The target is V-type ATP synthase subunit F from Chloroflexota.

Target sequence: MARITVITTSDLAPGFRLTGARVLVADDAARAERLLRQELEEGRPGIIALLEPFYHALPEDLLHRIQTEYEPLVMPLPDGLPGRGQIARRQRLAEMMRRVIGYSLTFRGEEA

Starting nanobody, numbered sequentially like the target: EVQLVESGGGLVQAGGSLRLSCVASGITLEDDVIAWYRQPPGNERDWVATIIDDLTVYADSVKGRFTVSRDNAKNTLYLQMNSLEPEDTATYYCWDLLDQIWGQGTLVTVSS

Structure prediction before any mutation:
Amino acid sequence: MARITVITTSDLAPGFRLTGARVLVADDAARAERLLRQELEEGRPGIIALLEPFYHALPEDLLHRIQTEYEPLVMPLPDGLPGRGQIARRQRLAEMMRRVIGYSLTFRGEEA
Amino acid sequence: EVQLVESGGGLVQAGGSLRLSCVASGITLEDDVIAWYRQPPGNERDWVATIIDDLTVYADSVKGRFTVSRDNAKNTLYLQMNSLEPEDTATYYCWDLLDQIWGQGTLVTVSS
């Protein structure tokens, strides 16, 4: 079964759970890389959305792998609009949630 | 000042329909991310559905049976529940992302 997985920080994770996606928590790039490698080893079809800073921190061997292997598809998740503060943070989360829902509707809508 | 009030719960027979309402004050639902949750008796709260802008997503257990809609003039969110089953018995809550406020809940009981 195809699934949508989000690798995100602990402060953003509750919001992403509201998109229906499976959420894995990583608060640093090293843990995000380990979680990604574990998910790739499992090899389930679907999408893994990875916060953009974590995506850009991946070693080159792993970047080549995810760009040449399509199952699962690994996508960077931009952190949204510029700005600081709690209101801007929640607005950025809402934008990232929009993208995850969009992935989910596009990917799963093809099944209907 | 921010308040979410659910209503519309009650007793309904299996196969029946029910529409829940969530009326908001102190916030504008159109600008927020709102979710429906439910808590079956003796269990934890489970995510049911989310609306952001005009995008909606549903838990697999309710897809095709439940529909979320929003009336911006009344600042009210609706959950239309069709083809109800006994496992849909729960207290239903709405929740918003930007203020992270829960409503008080409305009880839905589905009898055989």
């Amino acid at each position: 079964m195809a699934r949508i997985t989000v690798i995100t920080t602990s402060d953003l994770a509750p919001g992403f759970r509201l998109t229906g996606a499976r959420v894995l928590v990583a608060d640093d790039a090293a843990r995000a890389e380990r979680l990604l490698r574990q998910e790739l080893e499992e090899g389930r079809p679907g999408i893994i959305a990875l916060l953009e800073p974590f995506y850009h921190a991946l070693p080159e061997d792993l970047l080549h792998r995810i760009q040449t292997e399509y199952e699962p598809l690994v996508m960077p998740l931009p952190d949204g609009l510029p700005g600081r503060g709690q209101i801007a943070r929640r607005q950025r989360l809402a934008e990232m949630m929009r993208r995850v829902i969009g992935y989910s509707l596009t990917f799963r809508g093809e099944e209907a | 000042e921010v308040q979410l009030v659910e209503s519309g719960g009650g007793l309904v027979q299996a196969g029946g329909s029910l529409r829940l309402s969530c009326v908001a004050s102190g916030i504008t639902l159109e600008d927020d991310v709102i979710a429906w949750y439910r808590q079956p008796p003796g269990n934890e709260r489970d995510w049911v559905a989310t609306i952001i802008d005009d995008l909606t997503v549903y838990a697999d257990s309710v897809k095709g049976r439940f529909t979320v809609s929003r009336d911006n003039a009344k600042n009210t969110l609706y959950l239309q529940m069709n083809s109800l089953e006994p496992e849909d018995t729960a207290t239903y809550y709405c929740w918003d992302l930007l203020d992270q406020i829960w409503g008080q809940g409305t009880l839905v009981t589905v009898s055989s």

All structures here were predicted, and every binding outcome was computed from them rather than measured.

## Trial 1: V33L/V57A

The outcome of V33L/V57A was a large predicted gain in binding over the starting design. The starting nanobody could not be placed reliably on the target. In the variant, Leu33 in CDR1 lay against the target's Arg90 and Leu93, and Ala57 in CDR2 against its Thr19 and Ile101. A longer side chain at 33 may have reached the target better, or a smaller one at 57 allowed a closer approach, but their effects could not be separated. Both changes were carried forward.

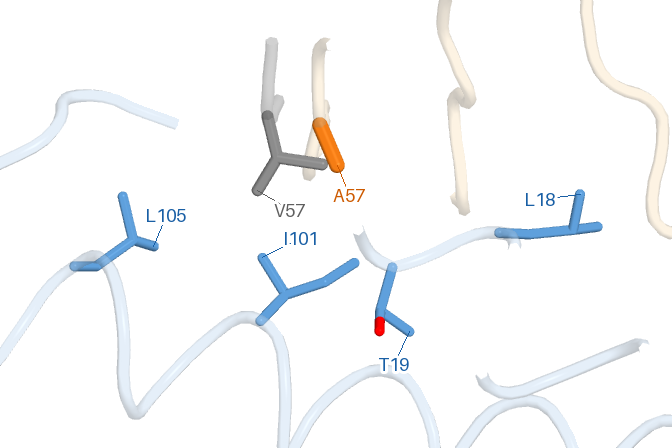
V57A beside the target's Thr19 and Ile101, with the old side chain in gray, the new one in orange and target residues in blue. Only one of the repeated predictions is pictured each time, with dashes for its possible hydrogen bonds; the description keeps to bonds found in a majority of the models.

## Trial 2: D32N/L98K

Compared with the best design so far, D32N/L98K produced much looser predicted binding. Asp32 in CDR1 had only grazed the target's Arg90, while Leu98 in CDR3 had rested against it. The variant had no dependable binding pose. Removing a negative charge and adding a positive one beside an arginine may have been unfavorable, though neither change was tested alone.

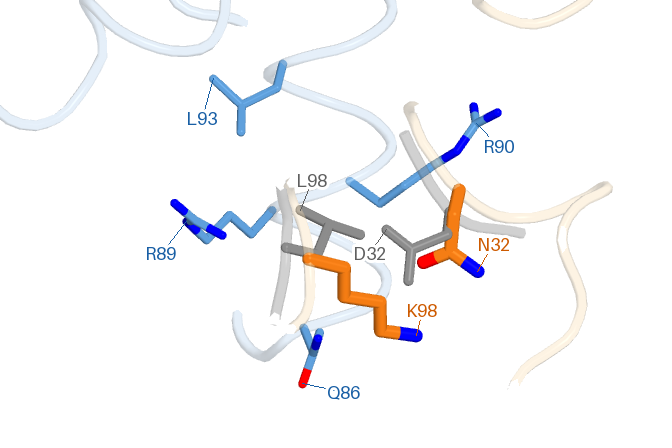
D32N/L98K laid onto the earlier design's pose, near the target's Arg89, Arg90 and Leu93.

## Trial 3: L97R

L97R greatly weakened predicted binding. Leu97 in CDR3 had covered the target's Pro14, Gly15 and Leu18, and with arginine there the binder's placement became uncertain. This largely nonpolar patch probably offered little to compensate a buried charge.

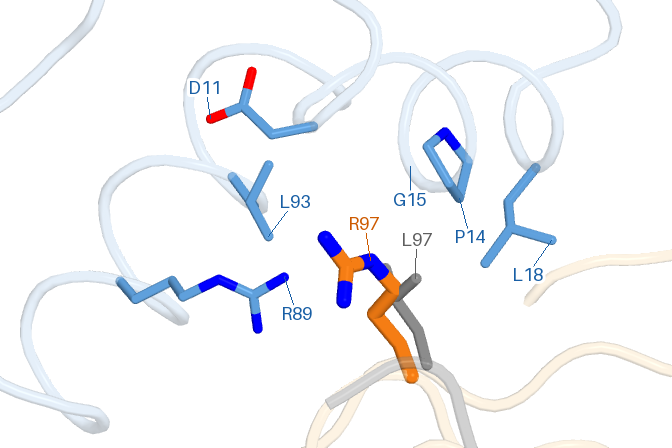
L97R laid onto the earlier design's pose, near the target's Pro14, Gly15 and Leu18.

## Trial 4: L97I/L98N

Variant L97I/L98N was predicted to lower affinity sharply. The two CDR3 leucines had contacted the target's Pro14, Gly15, Leu18 and Arg90, but no reliable complex emerged without them. Isoleucine branches closer to the backbone than leucine, and asparagine is polar, so altered shape, lost hydrophobic contact or both could have been responsible.

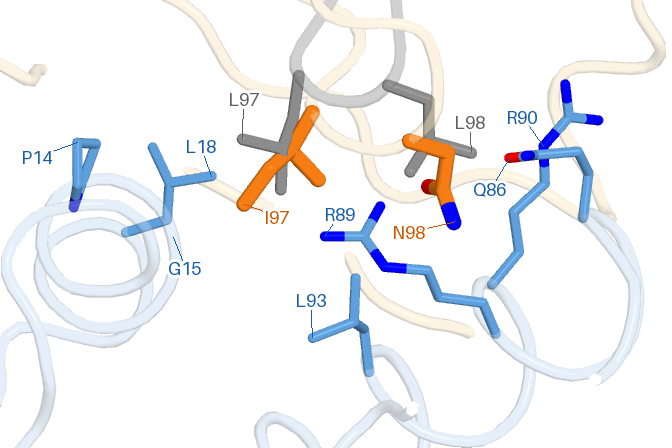
L97I/L98N with the target's Pro14, Gly15, Leu18 and Arg90.

## Trial 5: W95G

The outcome of W95G was a large loss of predicted binding. Trp95 in CDR3 had pressed against the target's Leu18, and the glycine variant could not be positioned with confidence. Removing the indole ring likely left Leu18 poorly covered and may also have made the base of the loop more flexible.

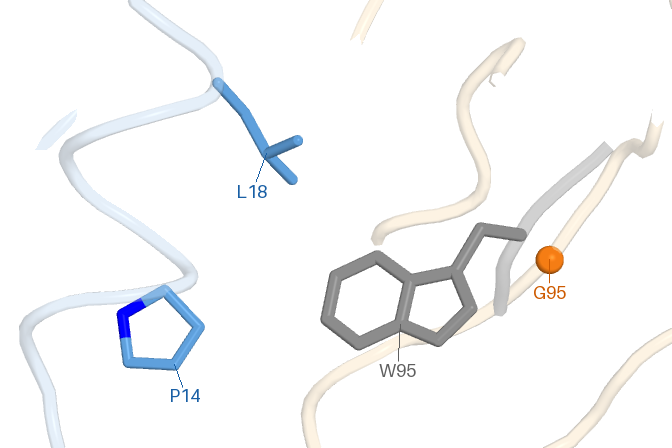
W95G beside the target's Pro14 and Leu18.

## Trial 6: L33F/L98P

Against the best design so far, L33F/L98P produced far looser modelled binding. The binder's Phe33 kept leucine's contacts with the target's Arg90 and Leu93 and added Ala94 and Met97. Pro98, however, made no consistent contact where leucine had met Arg90. The binder's Ala35 also lost the target's Leu18, and Ala57 lost Thr19. Either the bulky ring or proline's backbone constraint may have shifted the binder away from those residues.

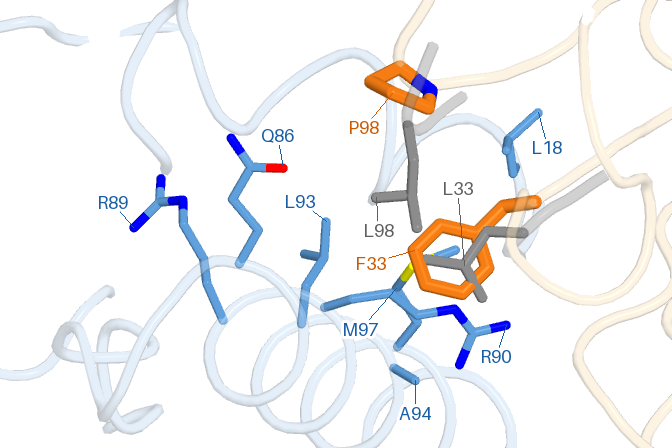
L33F/L98P with the target's Arg90, Leu93, Ala94 and Met97.

## Trial 7: L55M/L97N

L55M/L97N weakened predicted binding considerably. Leu55 in CDR2 had leaned on the target's Arg98, and Leu97 on its Pro14, Gly15 and Leu18. The variant's pose was unresolved. A polar amide seemed a poor match for the patch under position 97, but a contribution from the flexible methionine could not be excluded.

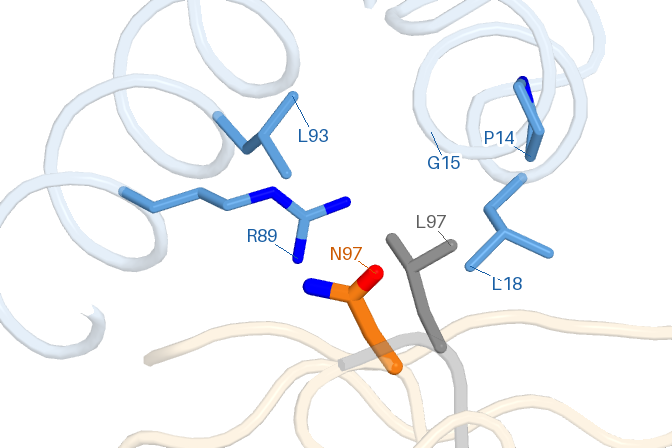
L97N laid onto the earlier design's pose, near the target's Pro14, Gly15 and Leu18.

## Trial 8: L97G

Variant L97G was computed to be strongly affinity-lowering. Glycine left the binder no side chain to put against the target's Pro14, Gly15 and Leu18, and no trustworthy pose remained. Since this change added neither charge nor bulk, it suggested that leucine's own contacts helped anchor the binder.

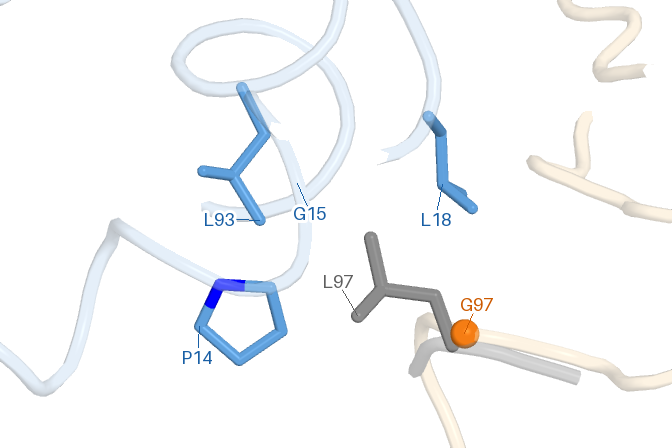
L97G laid onto the earlier design's pose, near the target's Pro14, Gly15 and Leu18.

## Trial 9: L98F

The outcome of L98F was a gain in predicted binding. Like leucine, the binder's Phe98 lay against the target's Arg90, where an aromatic face could offer broader contact and possibly a cation–π interaction. The surroundings also adjusted: the binder's Leu33 left the target's Arg90 and Leu93 and gained Met97, while its Asp53 lost a salt bridge to Arg90. The change was carried forward.

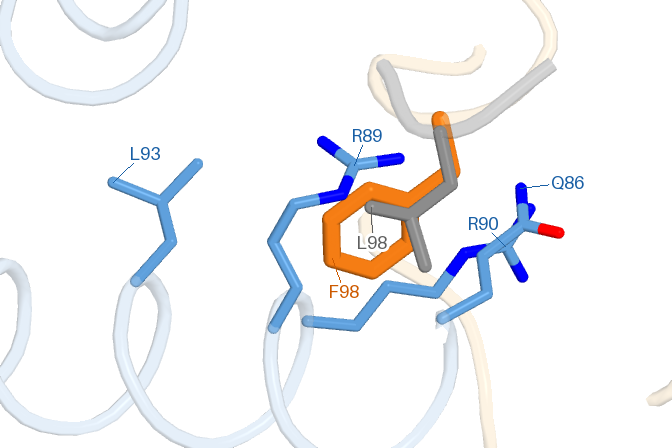
L98F beside the target's Arg89, Arg90 and Leu93.

## Trial 10: I52L

Relative to the best design so far, which now included Phe98, I52L produced much looser predicted binding. Ile52 in CDR2 had sat against the target's Met97, Arg98 and Ile101, whereas the leucine variant found no convincing pose. The two side chains match in size and are both hydrophobic, so this site probably depended on isoleucine's particular shape.

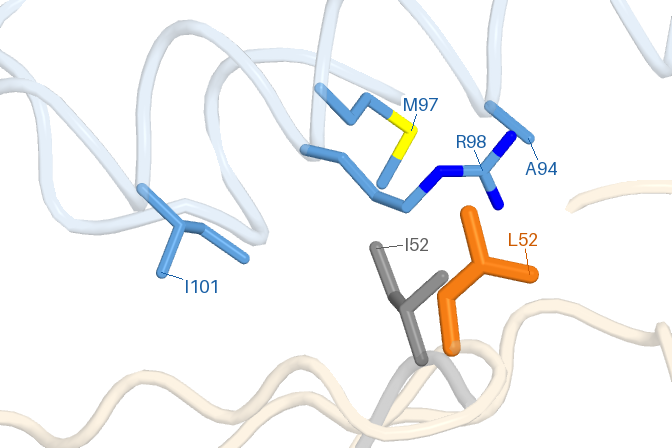
I52L laid onto the earlier design's pose, near the target's Met97, Arg98 and Ile101.

## Trial 11: L33I

L33I strengthened predicted binding. The binder's Ile33 touched the same target residues as leucine had, Ala94 and Met97, and Asp99 in CDR3 gained a salt bridge to the target's Arg90. The β-branched side chain may have fitted this nonpolar helix surface more snugly, although the contacts alone did not show that. The change was carried forward.

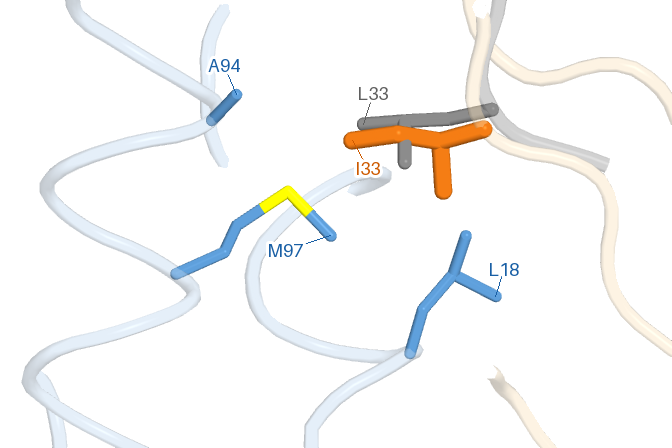
L33I beside the target's Leu18, Ala94 and Met97.

## Trial 12: I52F

Variant I52F was predicted to reduce affinity greatly. The binder adopted a different pose, in which Phe52 only brushed the target's Leu18 and no longer made isoleucine's contacts with Met97, Arg98 and Ile101. The ring was probably too large for the original site, again pointing to a need for shape as well as hydrophobicity.

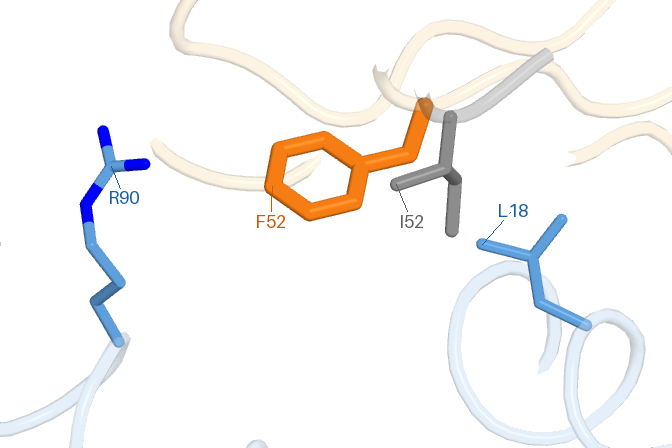
I52F with the old binder laid onto the new pose, showing the target's Leu18 and Arg90.

## Trial 13: F98D

The outcome of F98D was a large drop in predicted binding. The binder's Asp98 still contacted the target's Arg90. That arginine gained a backbone hydrogen bond with the binder's Asp31 and a salt bridge with Asp32, but lost its bridge with Asp99. These new polar contacts apparently could not replace the aromatic surface, and another carboxylate among several aspartates may have added repulsion.

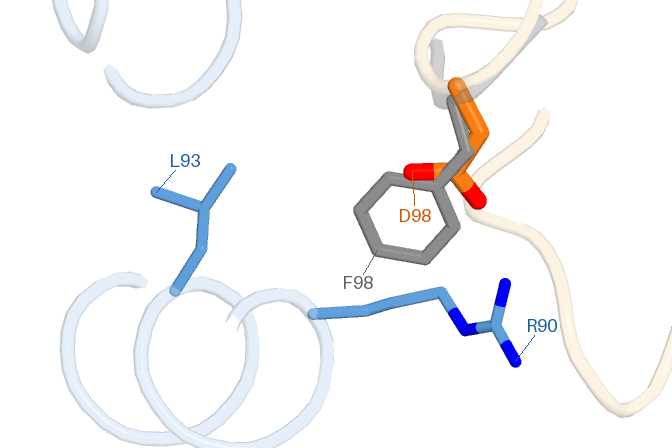
F98D beside the target's Arg90 and Leu93.

## Trial 14: L55V

Compared with the best design so far, L55V produced roughly equivalent predicted binding. The binder's Val55 retained leucine's contacts with the target's Arg98 and Ile101, so a shorter hydrophobic side chain seemed sufficient. The salt bridge from the binder's Asp99 to Arg90 disappeared, suggesting that it was not essential. Leu55 was retained.

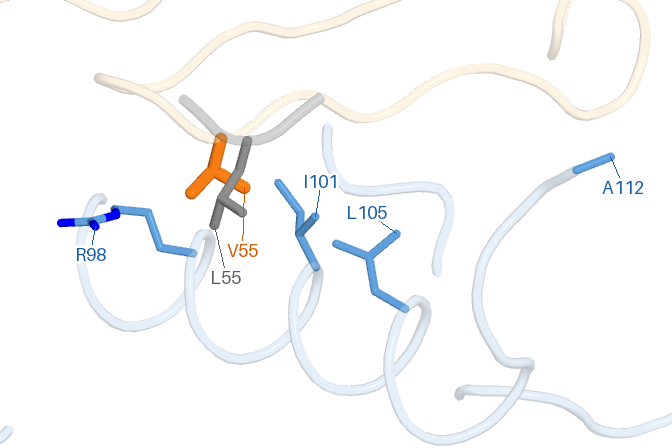
L55V beside the target's Arg98, Ile101 and Leu105.

## Trial 15: L97F

L97F substantially weakened modelled binding. The binder's Phe97 kept leucine's contacts with the target's Pro14, Gly15 and Leu18, but exchanged Met97 for Leu93. The binder's Ala35 also lost contact with Leu18. The larger ring may have propped the surfaces apart there.

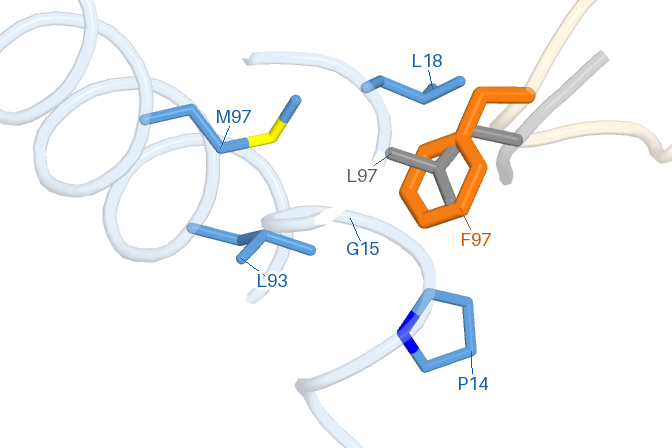
L97F among the target's Pro14, Gly15, Leu18, Leu93 and Met97.

## Trial 16: A35I/L97M

Variant A35I/L97M was predicted to be strongly affinity-lowering. Ala35 in CDR1 and Leu97 had both touched the target's Leu18, with Leu97 also meeting Pro14, Gly15 and Met97. The variant could not be placed reliably. Isoleucine may have crowded Leu18, or unbranched methionine may have fitted less well than leucine; the trial did not distinguish them.

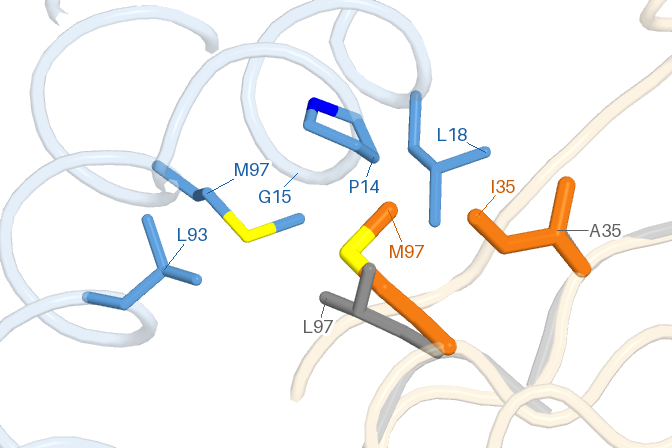
A35I/L97M laid onto the earlier design's pose, near the target's Pro14, Leu18 and Met97.

## Trial 17: I52Q/L97V

The outcome of I52Q/L97V was a large loss of predicted binding. The binder's Ile52 had contacted the target's Met97, Arg98 and Ile101, and its Leu97 had spanned Pro14, Gly15, Leu18 and Met97. No credible pose survived. Glutamine brought polarity to one hydrophobic contact and valine shortened the other, and either could have accounted for the result.

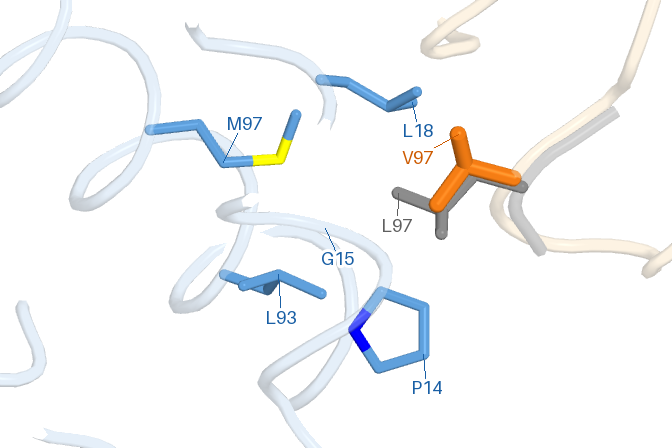
L97V laid onto the earlier design's pose, near the target's Pro14, Gly15, Leu18 and Met97.

## The final design and what the target wants

The best design overall came from trial 11 and differed from the start by V33I/V57A/L98F. It had a confidently modelled interface and far stronger predicted binding than the starting nanobody.

Final sequence: EVQLVESGGGLVQAGGSLRLSCVASGITLEDDIIAWYRQPPGNERDWVATIIDDLTAYADSVKGRFTVSRDNAKNTLYLQMNSLEPEDTATYYCWDLFDQIWGQGTLVTVSS

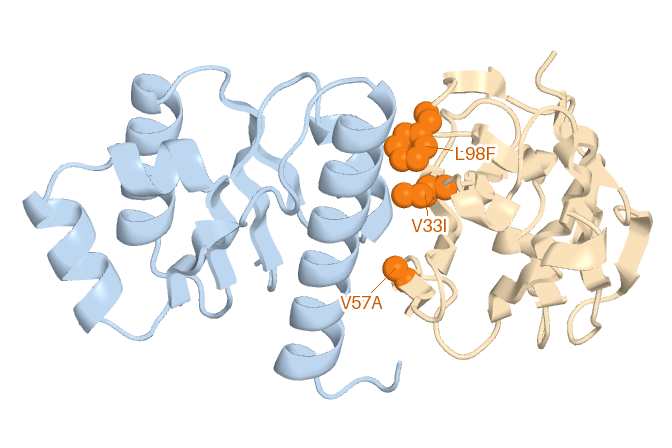
The whole final complex, with the target in pale blue, the binder in pale orange and side chains that differ from the start as orange spheres.

The predictions favored close hydrophobic cover of the target's Leu18, which the binder surrounded with Ala35, Tyr37, Trp47, Thr50, Trp95 and Leu97. Thr50 also hydrogen-bonded to its backbone, and Trp47 extended over the target's Thr19 and Gly20. Trp95 did not tolerate reduction to glycine. Leucine was preferred at binder position 97: arginine, glycine and phenylalanine each fared much worse alone, as did isoleucine, asparagine, methionine and valine alongside other changes.

Along the target's helix from Ala94 to Ile101, the predictions favored isoleucine at binder positions 33 and 52, and either leucine or valine at 55. Small alanine at 57 was compatible with the target's Thr19 and Ile101, though it was never tested alone. Against the target's Arg90, aromatic phenylalanine at binder position 98 did better than leucine or aspartate.

Salt bridges joined the binder's Asp53, Asp60, Lys63 and Asp99 to the target's Arg98, Arg108, Glu110 and Arg90, respectively, with Lys63 also near the like-charged Arg108. None of these binder residues was varied, so their value remained uncertain.

Overall, the predictions favored closely fitted hydrophobic side chains. They argued against changing the shape or size of binder residues 52 and 97, removing the bulk at 95, or giving up the ring at 98 for a charge.